# Swapping side chains on a minibinder for a DUF7700 protein

A tryptophan sits in the helical part of this site on a bacterial DUF7700 domain-containing protein, with strands and a short loop making up the rest of the surface. The binder is a 94-residue miniprotein. All structures and binding effects described here come from calculation rather than experiment.

Target sequence: MSLSRTFEAGNIWLTVEYRHFGGDEGYDIRVYSRINGNPRQILRFDCFRYQPHYHYDPLGRDERVELAGYGMSDAILWTLKQLTYHLPEMLTQAGYPDVAAGVQPEAVREAVAKLEEHLTAVLGRS

Starting binder: MTDAEIRAFYERLLRRAAGEKGLRAELLRVEVREVREADGPVVVVSVSFKITDPDGRAIEQRYPPARLEDVEAGRLPPSSVFLGDQVVTITVPR

Here is the predicted structure of the unmutated complex.
């Protein structure tokens, strides 16, 4: 049974879910915004045990990037840093500069802190 | 541009951008293909690369496919690589 958690942050929201996929497994962290009233997944971070990677605009042009040499924990820490410090740049690179312009840094920092707290609790209990 | 010139062009871009941050760059693959678009056939270049930090962690990433004529003219959009605490921005030199 996989439960998804959602963290609101102004014009974007984050989700996290533990997934099993293709002989791999790990935390799937996604960034959404509303585009013309509809939810749109703009970034997906697949912090998997064996092949951690992420996607720009995964349901559109989909540009996959490999996190080579990262384990699951390192990929998670890396992801939290990107969300905290580089989210507008990543949203722009995904093709959504208007979403990037609307990012509220304090709201994002608060959402990422809650996400980190959630992940620390789950990983500490394993 | 010949295949060798295309490779050399991308190698220069990568080495410059990564070198500014003290990182190592590798060109992994260059594909040159003729594809049909709305306005007829065009030659498209697809490139993948790897940027590695001193700890052995790396980002393997693709440039968006580009028309050869845009590569020859230096009309490539910036592309950013997010590695550790660093952002490497790959741009065509002025």
């Amino acid at each position: 049974m996989s439960l998804s958690r959602t963290f609101e942050a102004g014009n974007i929201w984050l989700t996290v879910e533990y997934r099993h996929f293709g002989g791999d497994e790990g935390y799937d962290i996604r960034v959404y915004s509303r585009i013309n009233g509809n939810p749109r997944q703009i970034l997906r971070f697949d912090c998997f045990r064996y092949q951690p990677h992420y996607h720009y605009d995964p349901l559109g042009r989909d540009e996959r990037v490999e996190l080579a040499g990262y384990g699951m924990s390192d990929a998670i820490l890396w992801t939290l840093k990107q969300l905290t410090y580089h989210l507008p740049e990543m949203l722009t690179q995904a093709g959504y500069p208007d979403v990037a312009a609307g990012v509220q840094p304090e709201a994002v920092r608060e959402a990422v802190a809650k996400l980190e707290e959630h992940l620390t609790a789950v990983l500490g209990r394993s | 541009m010949t295949d060798a010139e295309i490779r050399a062009f991308y190698e220069r871009l990568l080495r410059r951008a990564a070198g500014e941050k003290g990182l190592r760059a590798e060109l992994l693959r260059v594909e040159v293909r003729e594809v049909r678009e709305a306005d007829g056939p065009v030659v498209v270049v697809s490139v993948s690369f790897k940027i590695t930090d001193p700890d052995g962690r790396a980002i393997e990433q693709r440039y968006p496919p580009a028309r050869l004529e845009d590569v020859e003219a230096g009309r490539l959009p910036p592309s950013s690589v997010f590695l550790g605490d660093q952002v490497v921005t790959i741009t065509v030199p002025r």

At the outset, the binder's third strand pairs with the target through backbone hydrogen bonds, Ala58 to target Ala68 and Glu60 to target Glu66. On the fourth strand, binder Phe82 bonds through its backbone to target Trp78 and rests against target His86, Glu89 and Met90. Each trial modifies the parent sequence, meaning the best design so far, and is compared with it.

## Trial 1: D85K

With D85K, predicted binding is essentially unchanged. Asp85, in a binder loop, forms a salt bridge with target Lys81. Lysine gives that up, but lies against target Tyr85 and makes a backbone hydrogen bond to His86, while binder Ile59 picks up target Trp78. Gains and losses may simply cancel, and Asp85 stays.

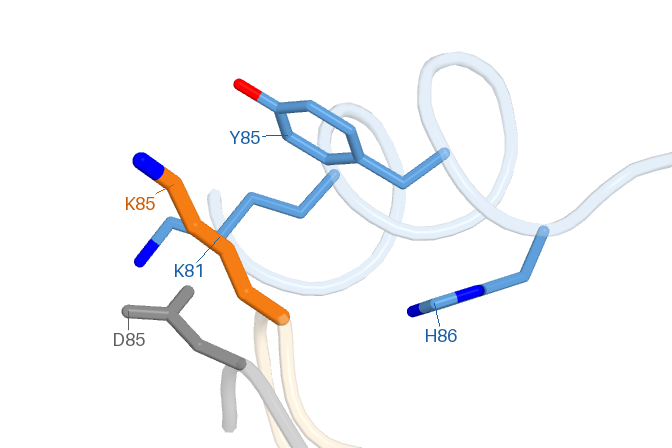
D85K near target Lys81, Tyr85 and His86, with the old side chain gray, the new one orange and target residues blue. The close-ups each come from a single predicted structure, whose polar contacts are dashed; the discussion ignores those that don't recur across predictions.

## Trial 2: S80K/T91E

Predicted affinity increases with S80K/T91E. On the fourth strand, Lys80 keeps the serine's backbone hydrogen bond to target Gln93 and adds a salt bridge to Glu89. Loop position 91 has no stable contact before or after. The new charge pair is a plausible cause, though neither swap is tested alone. Both enter the parent sequence.

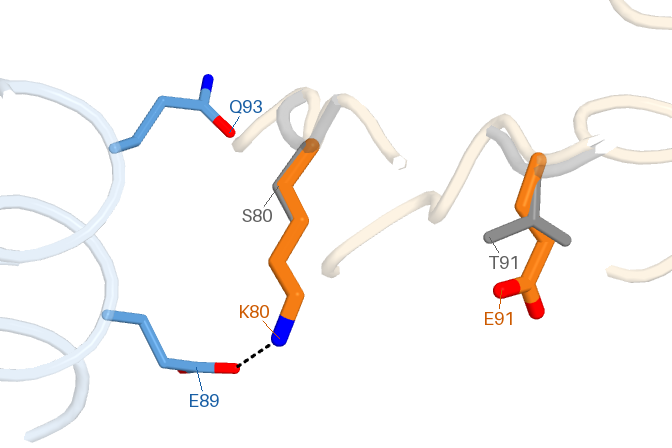
S80K/T91E with target Glu89 and Gln93.

## Trial 3: R36E

R36E ranks level with the parent sequence. Neither side chain at this first-strand position engages the target, which probably explains why reversing the charge matters so little. Arg36 is retained.

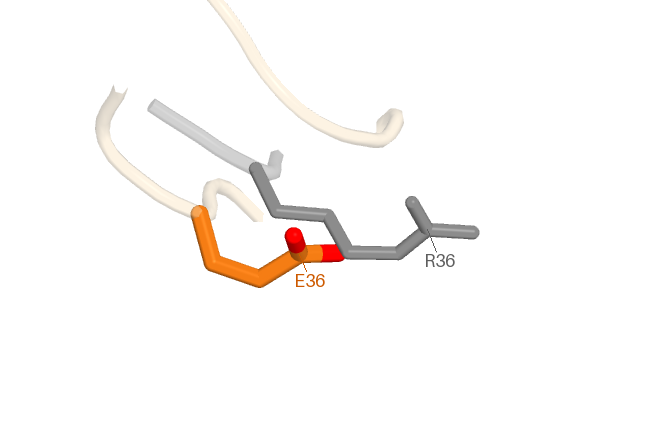
R36E, with no target residue close enough to draw.

## Trial 4: K21H

The calculation is indifferent to K21H. This position in the binder's first helix makes no lasting target contact as lysine or histidine, and the swap is dropped.

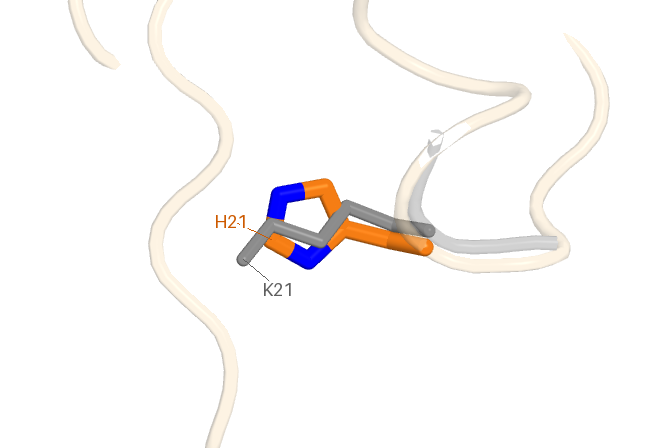
K21H, with no target residue in drawing range.

## Trial 5: A58L

A58L makes predicted binding much weaker. Leucine preserves the backbone bond to target Ala68 and even adds side-chain contact with it, but neighboring binder Ile59 shifts from target Val65 to Leu67. I suspect the extra bulk disturbs the fit of the paired strands. Ala58 remains.

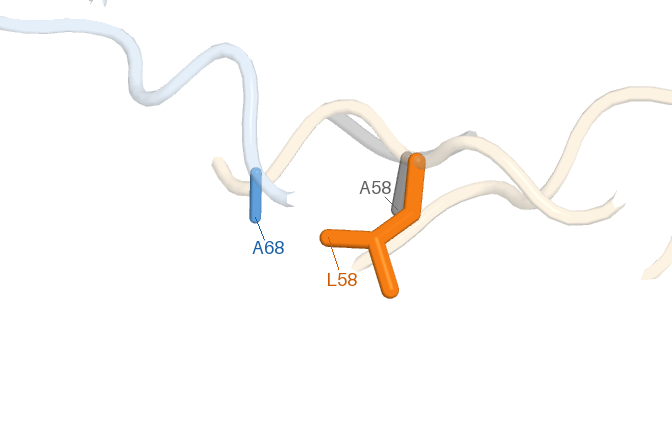
A58L beside target Ala68.

## Trial 6: R57Y/F82K

R57Y/F82K is strongly disfavored by the calculation, which no longer places the binder reliably. In the parent sequence, third-strand Arg57 lies against target Tyr70 and pairs with Asp74. Tyrosine cannot supply that charge, while lysine at 82 brings a charge to the spot where a ring meets target Met90. Either could be responsible, and neither is kept.

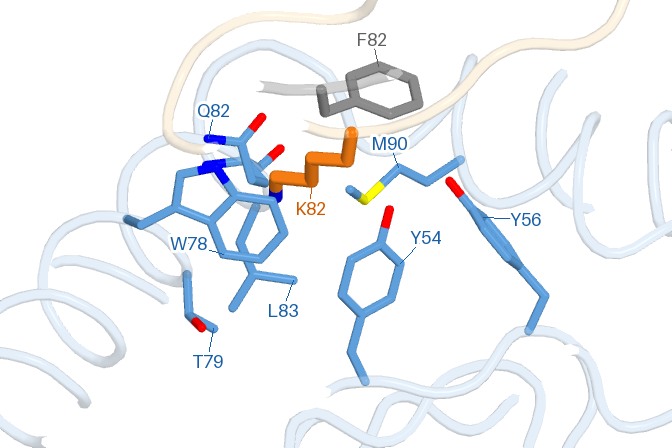
F82K laid onto the earlier design's pose, among target Tyr54, Tyr56, Trp78 and Met90.

## Trial 7: I59R

Predicted affinity decreases sharply with I59R. Ile59 sits between the two strand-pairing residues and touches target Val65; with arginine, no dependable complex emerges. A long, charged side chain presumably suits this nonpolar neighborhood poorly, so isoleucine stays.

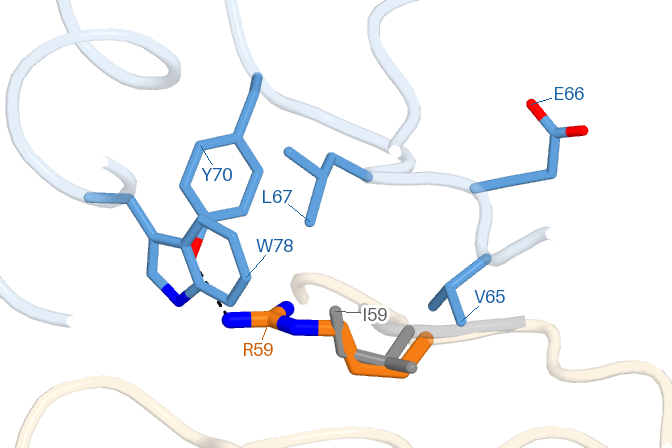
I59R with target Val65, Leu67, Tyr70 and Trp78.

## Trial 8: F82Y/D85E

F82Y/D85E underperforms badly in silico. Tyr82 keeps the phenylalanine's contacts. Glu85 exchanges the salt bridge with target Lys81 for packing and a hydrogen bond with Tyr85, and the backbone at binder positions 84 and 85 now bonds to target His86. Meanwhile, binder Ile59 lets go of target Val65, and binder Lys80 of Gln93. The added hydroxyl or the longer acid may nudge the binder out of place. Both swaps are discarded.

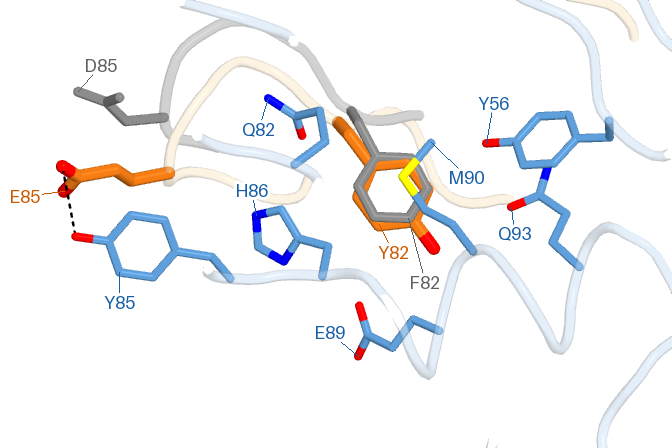
F82Y/D85E with target Tyr85, His86, Glu89, Met90 and Gln93.

## Trial 9: L27I

L27I ranks higher than the parent sequence. Position 27, on the first strand, has no persistent target contact either way, yet a salt bridge appears between binder Arg62 and target Glu63. Beta-branched isoleucine suits strands and may settle the binder's sheet, but the local contacts do not explain the gain. Ile27 is carried forward.

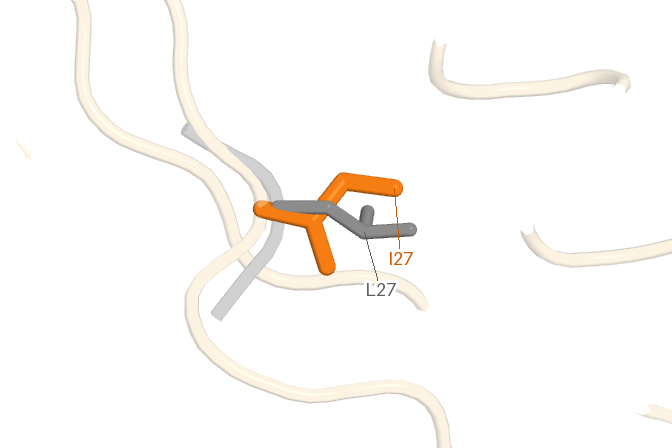
L27I, with no target residue near enough to show.

## Trial 10: F82I/D85P

For F82I/D85P, predicted binding is far weaker, and the binder's position becomes uncertain. Isoleucine replaces the flat ring lying against target His86 and Met90, while proline removes the charge facing Lys81 and constrains the loop. Their effects cannot be separated, and the parent sequence stands.

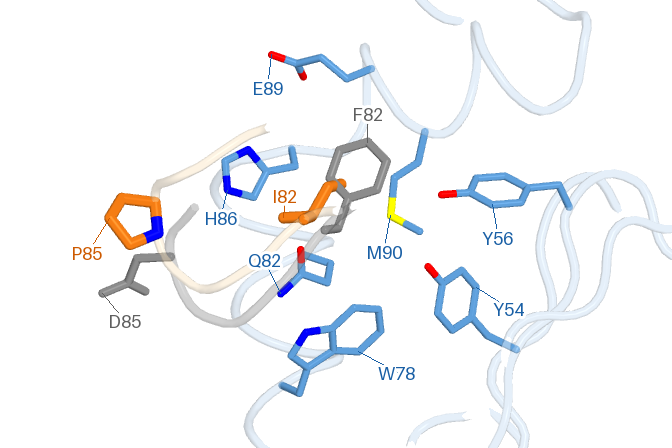
F82I/D85P with target Trp78, Gln82, His86 and Met90.

## Trial 11: E60I/S79A/K80E/L83F

E60I/S79A/K80E/L83F ranks lower. Ile60 still pairs with target Glu66 but loses contact with Ala68. On the fourth strand, Ala79 gives up a glancing contact with target Gln93, and Phe83 only brushes Tyr70 and Trp78, as leucine does. Glu80 keeps the backbone bond to Gln93 but replaces the salt bridge to Glu89 with possible repulsion. The cost may be shared, and none of these swaps is adopted.

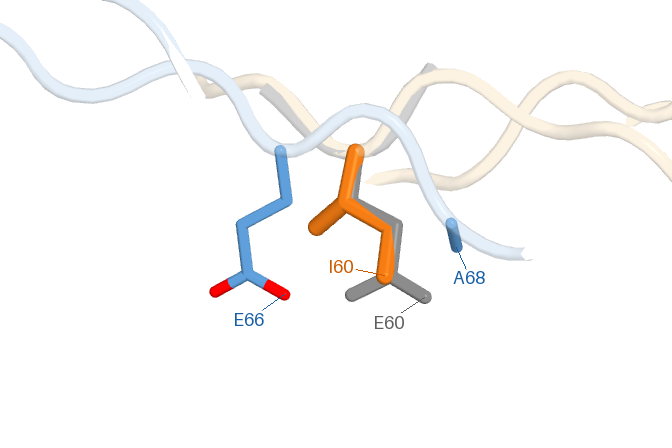
E60I beside target Glu66 and Ala68.

## Trial 12: F82L

With F82L alone, predicted affinity decreases steeply. The phenylalanine's seat against target His86, Glu89 and Met90 gives way to a complex that cannot be modelled with assurance. Leucine is also hydrophobic, so I infer that the ring's particular size and shape matter. Phe82 stays.

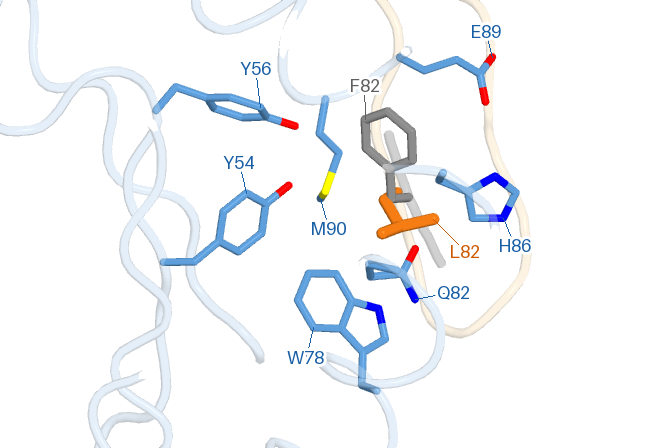
F82L laid onto the earlier design's pose, near target Trp78, His86, Glu89 and Met90.

## Trial 13: R57M/E60M/Q61W/K80S

The calculation heavily disfavors R57M/E60M/Q61W/K80S and finds no trustworthy binding arrangement. The swaps remove the charges facing target Asp74 and Glu89, alter the side chain lying on Glu66 and Ala68, and put a bulky indole where binder Gln61 meets target Val65. No single cause can be picked out, and the set is dropped.

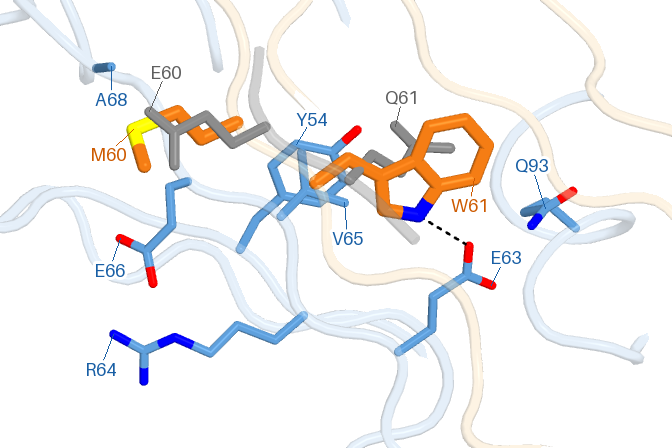
E60M and Q61W with target Glu63, Val65, Glu66 and Ala68.

## Trial 14: E60K/P65L/F82L/D85Q

E60K/P65L/F82L/D85Q ranks far lower, again without a well-defined complex. F82L does comparable damage alone, so it could account for this. That leaves us little evidence on the charge reversal beside target Glu66, the lost acid opposite Lys81, or the loop proline that grazes Glu63. The parent sequence is unchanged.

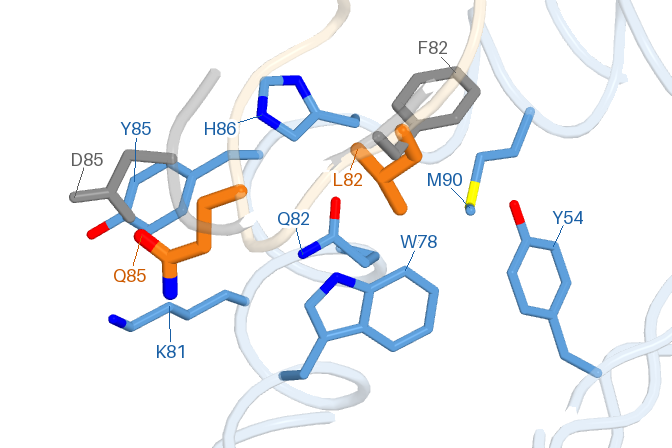
F82L and D85Q laid onto the earlier design's pose, near target Trp78, Lys81, His86 and Met90.

## Trial 15: E11L/S48T/R57H/V87I

E11L/S48T/R57H/V87I outperforms the parent sequence in silico. His57 stays against target Tyr70 and trades arginine's salt bridge to Asp74 for packing and a hydrogen bond. On the fifth strand, Ile87 extends valine's contact with target His86 to Glu89, while binder Lys80 loses its bridge to that glutamate. Positions 11, in the first helix, and 48, on the second strand, make no regular target contact. Closer packing may outweigh the lost charge pairs, though no swap is isolated. All four are carried forward.

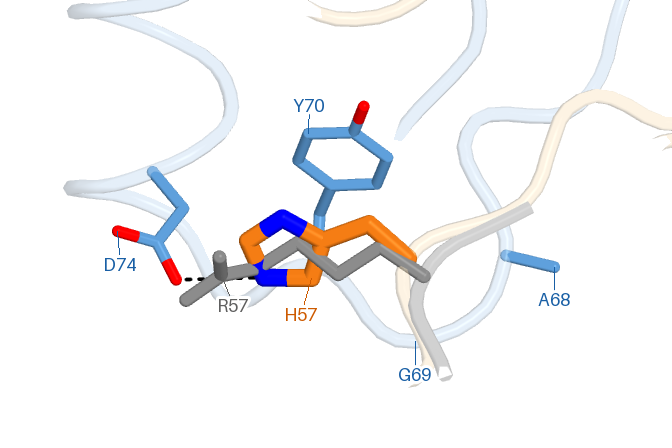
R57H with target Ala68, Gly69, Tyr70 and Asp74.

## Trial 16: Q61V/F82Y

Predicted binding is considerably weaker with Q61V/F82Y. Val61 still touches target Val65, and Tyr82 retains the ring's contacts while adding a hydrogen bond to Gln93. However, binder Arg62, Lys80 and Asp85 lose their links to target Glu63, Gln93 and Lys81, respectively. Both tyrosine variants lose that Lys80 bond, suggesting that the hydroxyl displaces the binder, although each includes another swap. Neither change is kept.

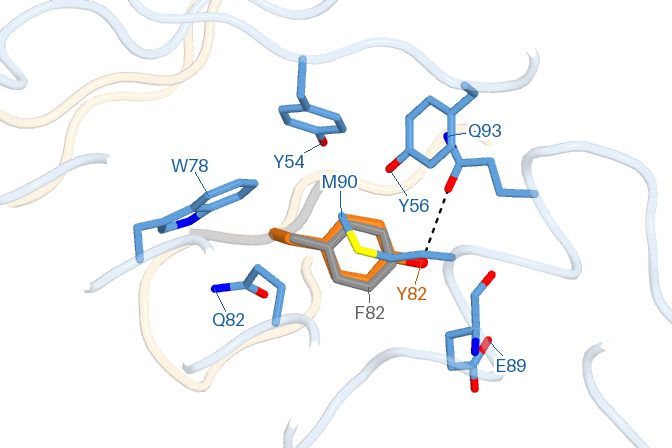
F82Y with target Trp78, Glu89, Met90 and Gln93.

## What the target wants

The best design comes from trial 15 and carries E11L/L27I/S48T/R57H/S80K/V87I/T91E. It ranks far higher than the starting binder, and its interface is predicted with confidence.

Final binder: MTDAEIRAFYLRLLRRAAGEKGLRAEILRVEVREVREADGPVVVVSVTFKITDPDGHAIEQRYPPARLEDVEAGRLPPSKVFLGDQIVTIEVPR

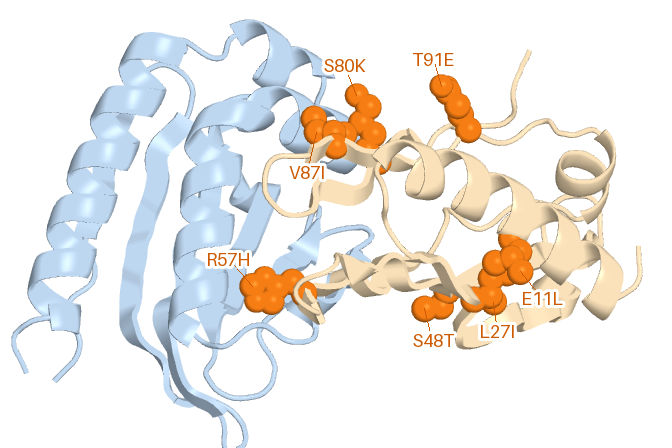
The final complex, with the target pale blue, the binder pale orange and side chains that differ from the start as orange spheres.

The predictions favor a binder that holds both a target strand and the helical surface. Along the strand, binder Ala58 and Glu60 supply backbone bonds to target Ala68 and Glu66, Gln61 rests on Val65, and Arg62 pairs with Glu63. Position 58 appears to need a small side chain and 59 a nonpolar one, even though Ile59 has no steady contact in the final model. At 57, histidine and arginine both offer packing against target Tyr70 and a polar partner for Asp74.

On the helical side, the calculation favors phenylalanine at binder position 82, against target His86, Glu89 and Met90, with Ile87 alongside and the backbone at 80 and 84 bonded to target Gln93 and Gln82. The salt bridges from binder Lys80 and Asp85 appear negotiable, since each can be lost without a net penalty. The changes to avoid, on these predictions, are bulk at 58, arginine at 59 and replacement of Phe82: every variant lacking that phenylalanine ranks far lower, even when tyrosine preserves its contacts.